# Designing a nanobody against a Rap1a immunity protein domain

The target is a Rap1a immunity protein domain-containing protein from Pseudomonadota. All structures and binding outcomes here come from computation, not experiment.

Target sequence: MKQVIGAATGLLISCSLVIAQEPPPHPILTKEQFLSYSAGAIVAGMYCEKLELNGDFFAGYEYGTGISPSLDPYFRSEMKRLEKEAKGDLKSYCSLARLMFYKANKPKPLVAPLLIDKP

Starting nanobody, numbered sequentially along the chain: EVQLQASGGGLVQAGGSLRLSCAASGRIPSTYSMAWFRQAPGKEREFVTAISLLFGYTSYTDSVKGRFTISRDNAKNTVYLEMNSLKPEDTAVYYCATVKGGGFDEDDALEKVDYWGQGTQVTVSS

Folding the sequences together gives this model.
Amino acid sequence: MKQVIGAATGLLISCSLVIAQEPPPHPILTKEQFLSYSAGAIVAGMYCEKLELNGDFFAGYEYGTGISPSLDPYFRSEMKRLEKEAKGDLKSYCSLARLMFYKANKPKPLVAPLLIDKP
Amino acid sequence: EVQLQASGGGLVQAGGSLRLSCAASGRIPSTYSMAWFRQAPGKEREFVTAISLLFGYTSYTDSVKGRFTISRDNAKNTVYLEMNSLKPEDTAVYYCATVKGGGFDEDDALEKVDYWGQGTQVTVSS
Repeated sequence: MKQVIGAATGLLISCSLVIAQEPPPHPILTKEQFLSYSAGAIVAGMYCEKLELNGDFFAGYEYGTGISPSLDPYFRSEMKRLEKEAKGDLKSYCSLARLMFYKANKPKPLVAPLLIDKP
Repeated sequence: EVQLQASGGGLVQAGGSLRLSCAASGRIPSTYSMAWFRQAPGKEREFVTAISLLFGYTSYTDSVKGRFTISRDNAKNTVYLEMNSLKPEDTAVYYCATVKGGGFDEDDALEKVDYWGQGTQVTVSS
């Protein structure tokens, strides 16, 4: 009846450690950085031509970290701030957001590949 | 018109720390960055670090990474440069500047400076 919980737990821990030791698919950011950059990229996807969010990046990062931007009050305040900034000078906003987040930038986006081409 | 007031310089022994401040009077467009440059005697002014006003992204020249930290007080229109583990090679006049968007690296930032502050002297003795 008492099964090998200790052995199974040890194996599960080993599997978790293997997963944790794999290189992350995306750059590691602090929570505040991720929330603010996510807001910045979402606003760019809303207002900048030919850009949309990189769903694969967000799915992978949220899975790996457990952070969900939409639930965080800081994310919501950053959305409001950045939307106001984008409406104030859209051309400059989109140029900077592209530099920061556009996946196809060469050699790479400055912080993370949060934006891709809209199909 | 923007005026930039840099302060906090001084004389410190190697290994010591200093904190520089740069207060801006007037409005800086949010897509600009604020940056620190330095100029040692007989040398050209060189990029040290910058921070994006819009996104808070920071960049550093290689020689100061891990020792210097740039930060911004969003409420006060002020940036700071926390300098730790100072070396005699850090001796220079330090200047803050506003930099038009995209000027985050050593090759690009100087050409995009919009306004310069007055310099503040940092002297690191051995």

The binder's CDR2 rests against the target's helices. Its Leu54 contacts target Leu82, Glu85, Tyr93 and Leu96 and makes a backbone hydrogen bond to Arg81, while its Phe55 lies among target Gly40, Leu82, Tyr93, Leu96, Met100 and Phe101. Binder Tyr57 and Phe104 reach the target loop at Leu110. In CDR1, Ser30 hydrogen-bonds to target Glu85 and Thr31 meets target Ser92.

Each round tests substitutions on the working design, the best so far.

## Ser52Ile

Would Ser52Ile bind the target less well than the starting design? No, it is predicted to bind better. This CDR2 serine only grazes target Leu96, whereas isoleucine nestles against Leu96 and Met100, a greasy surface that probably favors hydrocarbon over hydroxyl. Binder Tyr57 gains a hydrogen bond to the target's Leu110 backbone, though Phe55 loses target Tyr93. Ile52 is kept.

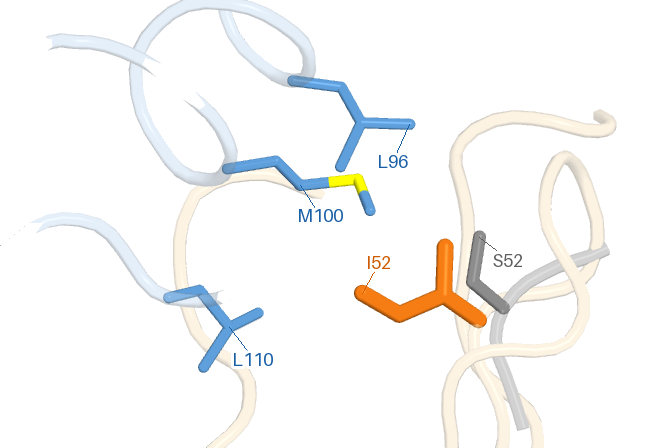
Ser52Ile near target Leu96, Met100 and Leu110, with the old side chain gray, the new one orange and target residues blue. Throughout, dashed lines are the polar contacts of just the one model drawn; the text counts only contacts that most of the models share.

## Gly102Phe

Does Gly102Phe in CDR3 weaken or strengthen the association? The prediction is that it weakens it. Glycine and phenylalanine both merely brush target Leu99, so contacts do not explain the loss. The loop may need glycine's flexibility, and Gly102 stays.

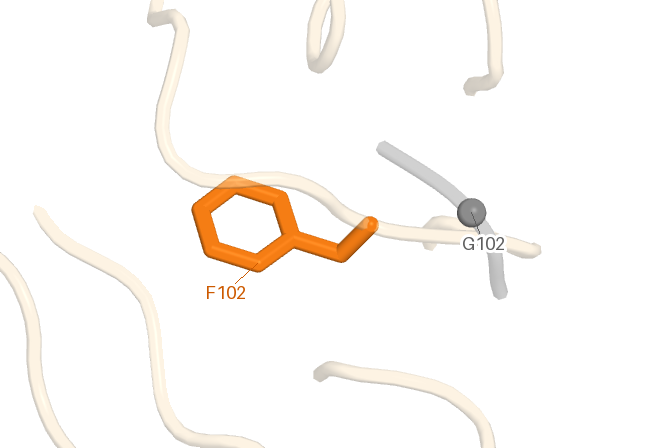
Gly102Phe, with the old binder laid onto the new pose and no target residue near enough to draw.

## Thr31Gly

How does Thr31Gly alter recognition of the target? Modelled recognition worsens. Threonine sits against target Ser92 and Leu96, which glycine, lacking a side chain, hardly reaches. Binder Tyr57 also loses its hydrogen bond. Thr31 stays.

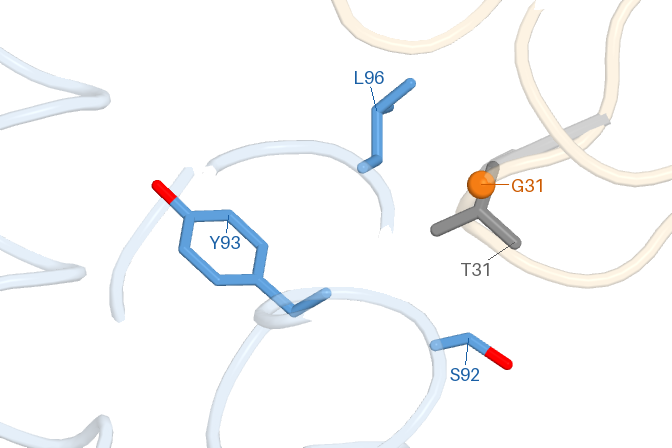
Thr31Gly beside target Ser92, Tyr93 and Leu96.

## Phe55Ser/Tyr57Phe

Does Phe55Ser/Tyr57Phe make this a weaker binder? Yes, far weaker by prediction, with no reliable placement on the target. The pair removes a ring that contacts target Tyr37, Leu82, Met100 and their neighbors, along with the hydroxyl that presumably bonds to the target's Leu110 backbone. Either loss could be responsible, and neither substitution is kept.

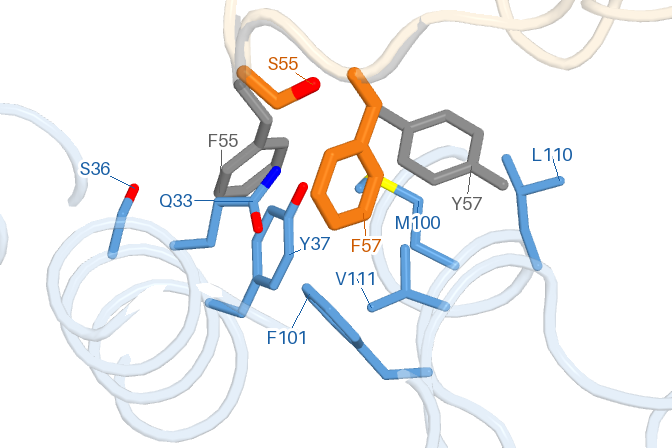
Phe55Ser/Tyr57Phe laid onto the earlier pose, near target Tyr37, Met100, Phe101, Leu110 and Val111.

## Ile52Pro

Would Ile52Pro bind less well than the working design? Yes, it is expected to bind far less well, and its position becomes uncertain. Proline probably cannot match isoleucine's reach toward target Leu96 and Met100, and its ring may distort CDR2. Ile52 stays.

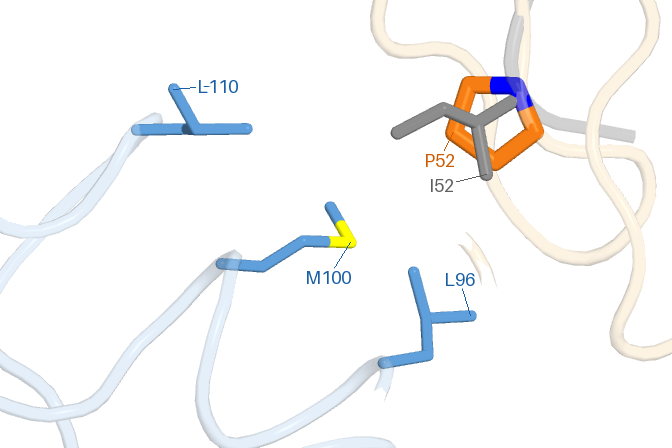
Ile52Pro near target Leu96, Met100 and Leu110.

## Leu54Gln

Does Leu54Gln weaken or strengthen the association? It sharply weakens the computed association, leaving no trustworthy pose. Leucine lies among target Leu82, Tyr93 and Leu96, where a polar amide would likely give up water without finding replacement hydrogen bonds. Leu54 stays.

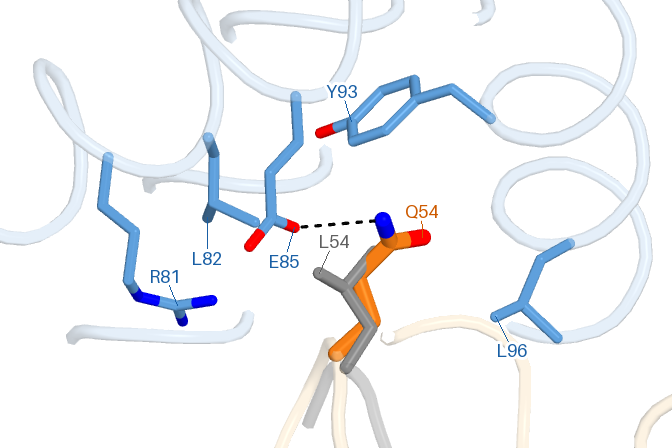
Leu54Gln among target Arg81, Leu82, Glu85, Tyr93 and Leu96.

## Ser30Arg/Gly101Pro

How does Ser30Arg/Gly101Pro alter recognition? Predicted recognition improves. Arg30 lies along target Glu85, replacing serine's hydrogen bond. In CDR3, Gly101 has no lasting contact, but proline rests on target Ser95 and Leu96 and may stiffen the loop. Binder Thr31 also gains a hydrogen bond to target Ser92. This round cannot divide the credit, and both substitutions are carried forward.

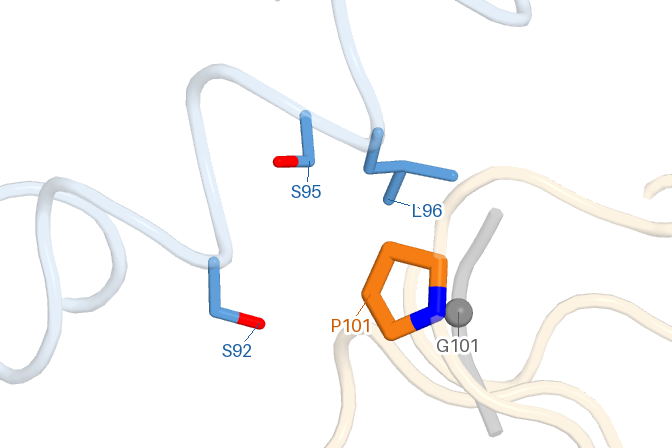
Gly101Pro beside target Ser92, Ser95 and Leu96.

## Leu54Arg

Does Leu54Arg make this a weaker binder? Yes, much weaker in the model, which cannot place it with confidence. Although target Glu85 offers an opposite charge, arginine would bring a long, charged side chain into leucine's largely nonpolar site, near target Arg81. It is discarded.

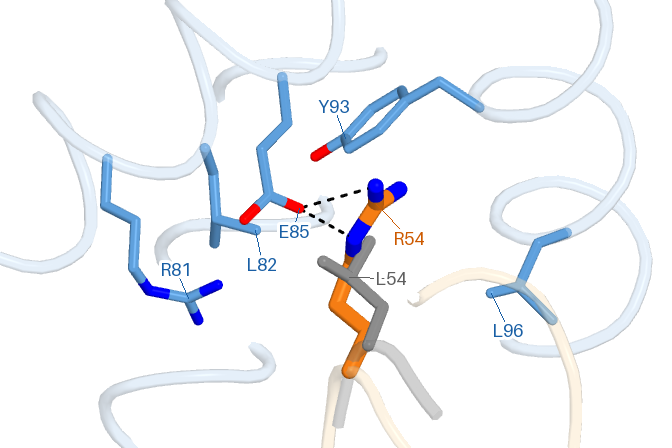
Leu54Arg among target Arg81, Leu82, Glu85, Tyr93 and Leu96.

## Leu54Met

Would Leu54Met bind less well than the working design? Yes, less well by prediction. Methionine keeps the backbone hydrogen bond to target Arg81 and all of leucine's neighbors, so contacts do not explain the drop. Its flexible, unbranched chain may fit less snugly. Leucine remains.

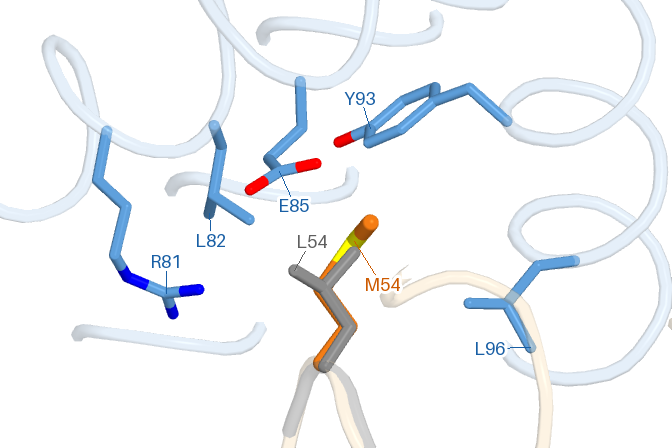
Leu54Met among target Arg81, Leu82, Glu85, Tyr93 and Leu96.

## Pro101Gly

Does Pro101Gly weaken or strengthen the association? It weakens the modelled association. Proline's contacts with target Ser95 and Leu96 give way to a faint touch on Leu99. Because Arg30 is still present, this reversal shows that proline contributes in its own right, and it stays.

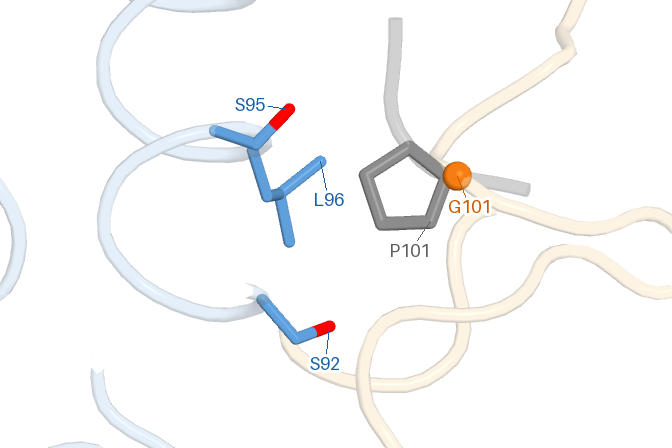
Pro101Gly beside target Ser92, Ser95 and Leu96.

## Leu54Gln/Pro101Lys

How does Leu54Gln/Pro101Lys alter recognition? Computed recognition worsens greatly, and no dependable arrangement emerges. Polar side chains replace both nonpolar residues, each of which touches target Leu96. Leu54Gln alone already causes a large loss, so this says little about lysine. Both are discarded.

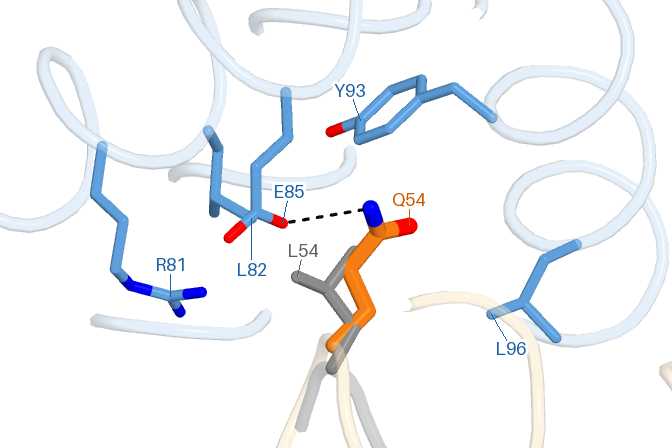
Leu54Gln, from the paired substitution, near target Leu82, Tyr93 and Leu96.

## Thr31Gly with Arg30 and Pro101 present

Does Thr31Gly make this version a weaker binder? Yes, far weaker by prediction. Threonine now hydrogen-bonds to target Ser92 as well as touching Leu96, perhaps explaining why removing it costs more than before. Binder Ile52 loses target Met100, Tyr57 loses its hydrogen bond, and binder Arg72 approaches the like-charged target Arg81. New contacts from binder Phe55 and Phe104 do not compensate, so Thr31 stays.

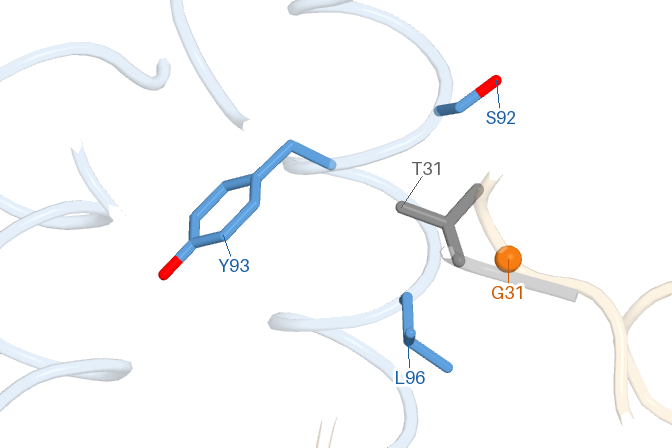
Thr31Gly next to target Ser92, Tyr93 and Leu96.

## Leu54Phe

Would Leu54Phe bind less well than the working design? Yes, predicted binding falls steeply, and the pose is unresolved. Phenylalanine is hydrophobic, but its broad, rigid ring may not fit leucine's space between target Leu82, Tyr93 and Leu96. Leucine is retained.

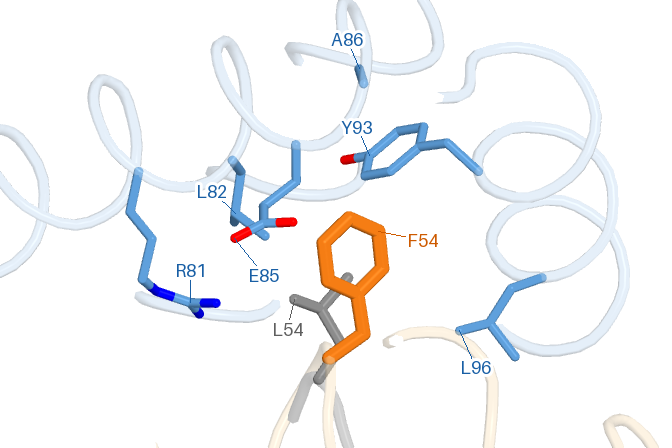
Leu54Phe among target Leu82, Glu85, Ala86, Tyr93 and Leu96.

## Lys112Ser

Does Lys112Ser weaken or strengthen the association? It is predicted to strengthen it. Neither side chain at this CDR3 position keeps contact with the target, though binder Pro101 now also reaches target Ser92. The effect may be indirect, through loop shape or reduced positive charge. Ser112 joins the working design.

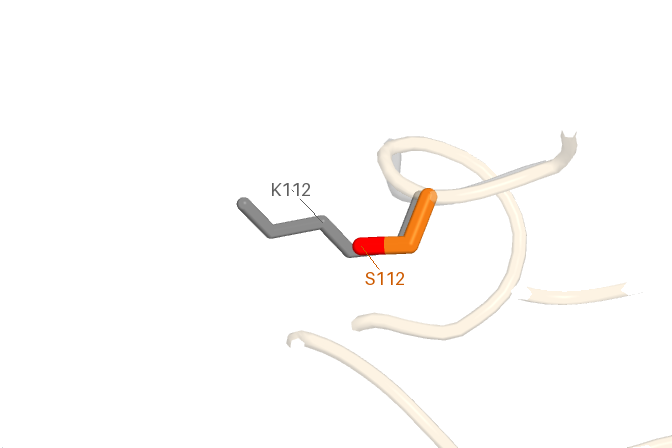
Lys112Ser, with no target residue near enough to draw.

## Arg30Lys/Asp108Trp

How does Arg30Lys/Asp108Trp alter recognition? Modelled recognition is about the same. Lysine lies along target Glu85 as arginine does, while tryptophan in CDR3 trades aspartate's salt bridge with target Lys106 for contact with Leu110. Binder Tyr57 gains target Met100, but Arg27 loses its salt bridge to target Glu85, and Pro101 and Phe104 lose touch with target Ser92 and Leu110, respectively. Gains and losses may cancel, and the working design stands.

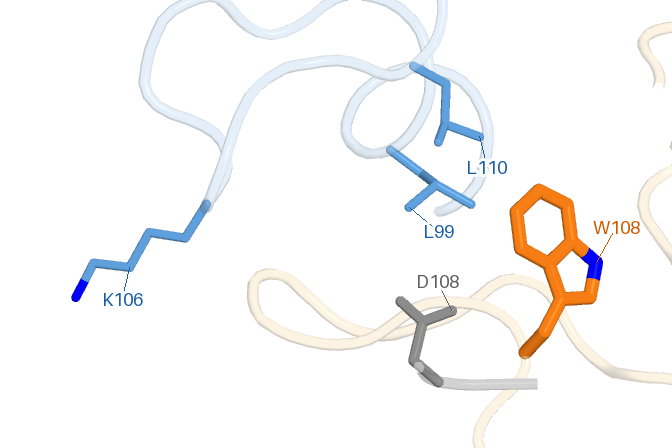
Asp108Trp near target Leu99, Lys106 and Leu110.

## Leu54Lys

Does Leu54Lys make this a weaker binder? Yes, it is expected to be much weaker, with no convincing docked position. Like arginine, lysine would put a charge where leucine meets target Leu82, Tyr93 and Leu96, probably at a high cost in lost hydration. It is discarded.

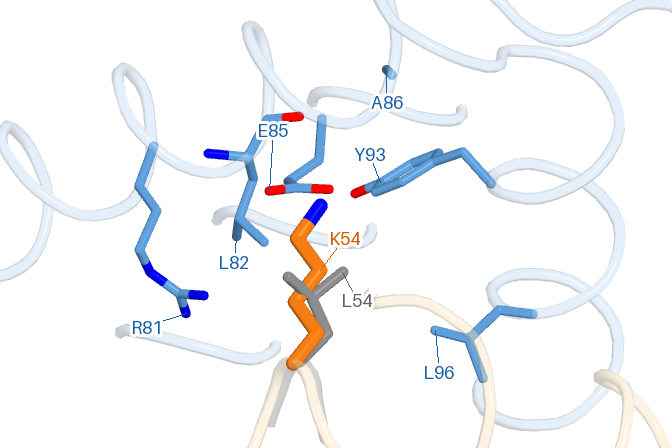
Leu54Lys laid onto the earlier pose, among target Arg81, Leu82, Glu85, Tyr93 and Leu96.

## Thr31Ser/Asp108Asn

Would Thr31Ser/Asp108Asn bind less well than the working design? Yes, computed binding declines. Serine still touches target Ser92 and Leu96 but loses the Ser92 hydrogen bond and the Tyr93 contact. Neutral asparagine gives up the salt bridge to target Lys106. Either could explain the result, and neither is kept.

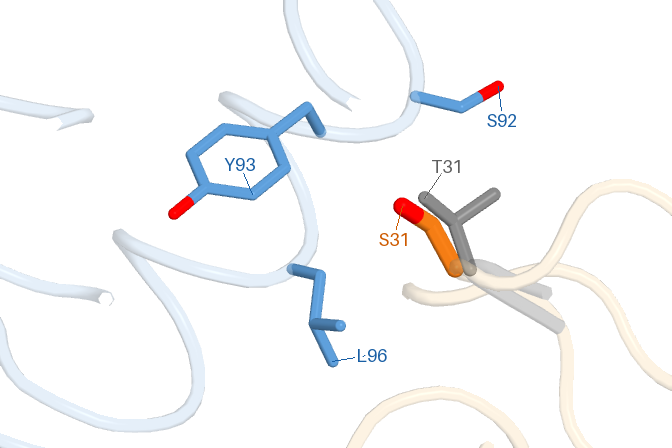
Thr31Ser beside target Ser92, Tyr93 and Leu96.

## What this target wants from a binder

The best design carries Ser30Arg/Ser52Ile/Gly101Pro/Lys112Ser. It is predicted to bind far better than the starting nanobody, with a confidently modelled interface.

Final sequence: EVQLQASGGGLVQAGGSLRLSCAASGRIPRTYSMAWFRQAPGKEREFVTAIILLFGYTSYTDSVKGRFTISRDNAKNTVYLEMNSLKPEDTAVYYCATVKPGGFDEDDALESVDYWGQGTQVTVSS

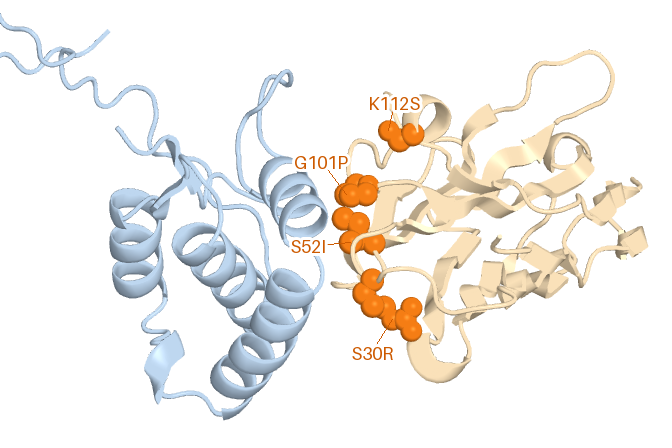
The final complex, with the target pale blue, the binder pale orange and side chains that differ from the start as orange spheres.

The predictions favor well-fitted nonpolar side chains around target Leu96: binder Ile52, Leu54 and Pro101. Position 54 appears to need leucine's shape as well as its hydrophobicity, since methionine does worse and polar, charged or aromatic replacements do far worse. Binder Phe55 covers the adjoining helical surface and Tyr57 hydrogen-bonds to the target's Leu110 backbone, though they are tested only together. Position 31 favors threonine, which supplies both nonpolar contact and a hydrogen bond to target Ser92.

Around this core, the model pairs opposite charges, with binder Arg27 and Arg30 at target Glu85 and binder Asp105 and Asp108 at target Lys106, although their individual worth is untested. Away from direct contact, serine is preferred to lysine at binder position 112. The predictions argue against glycine at 31 or 101, proline at 52, phenylalanine at 102, and every tested replacement for Leu54.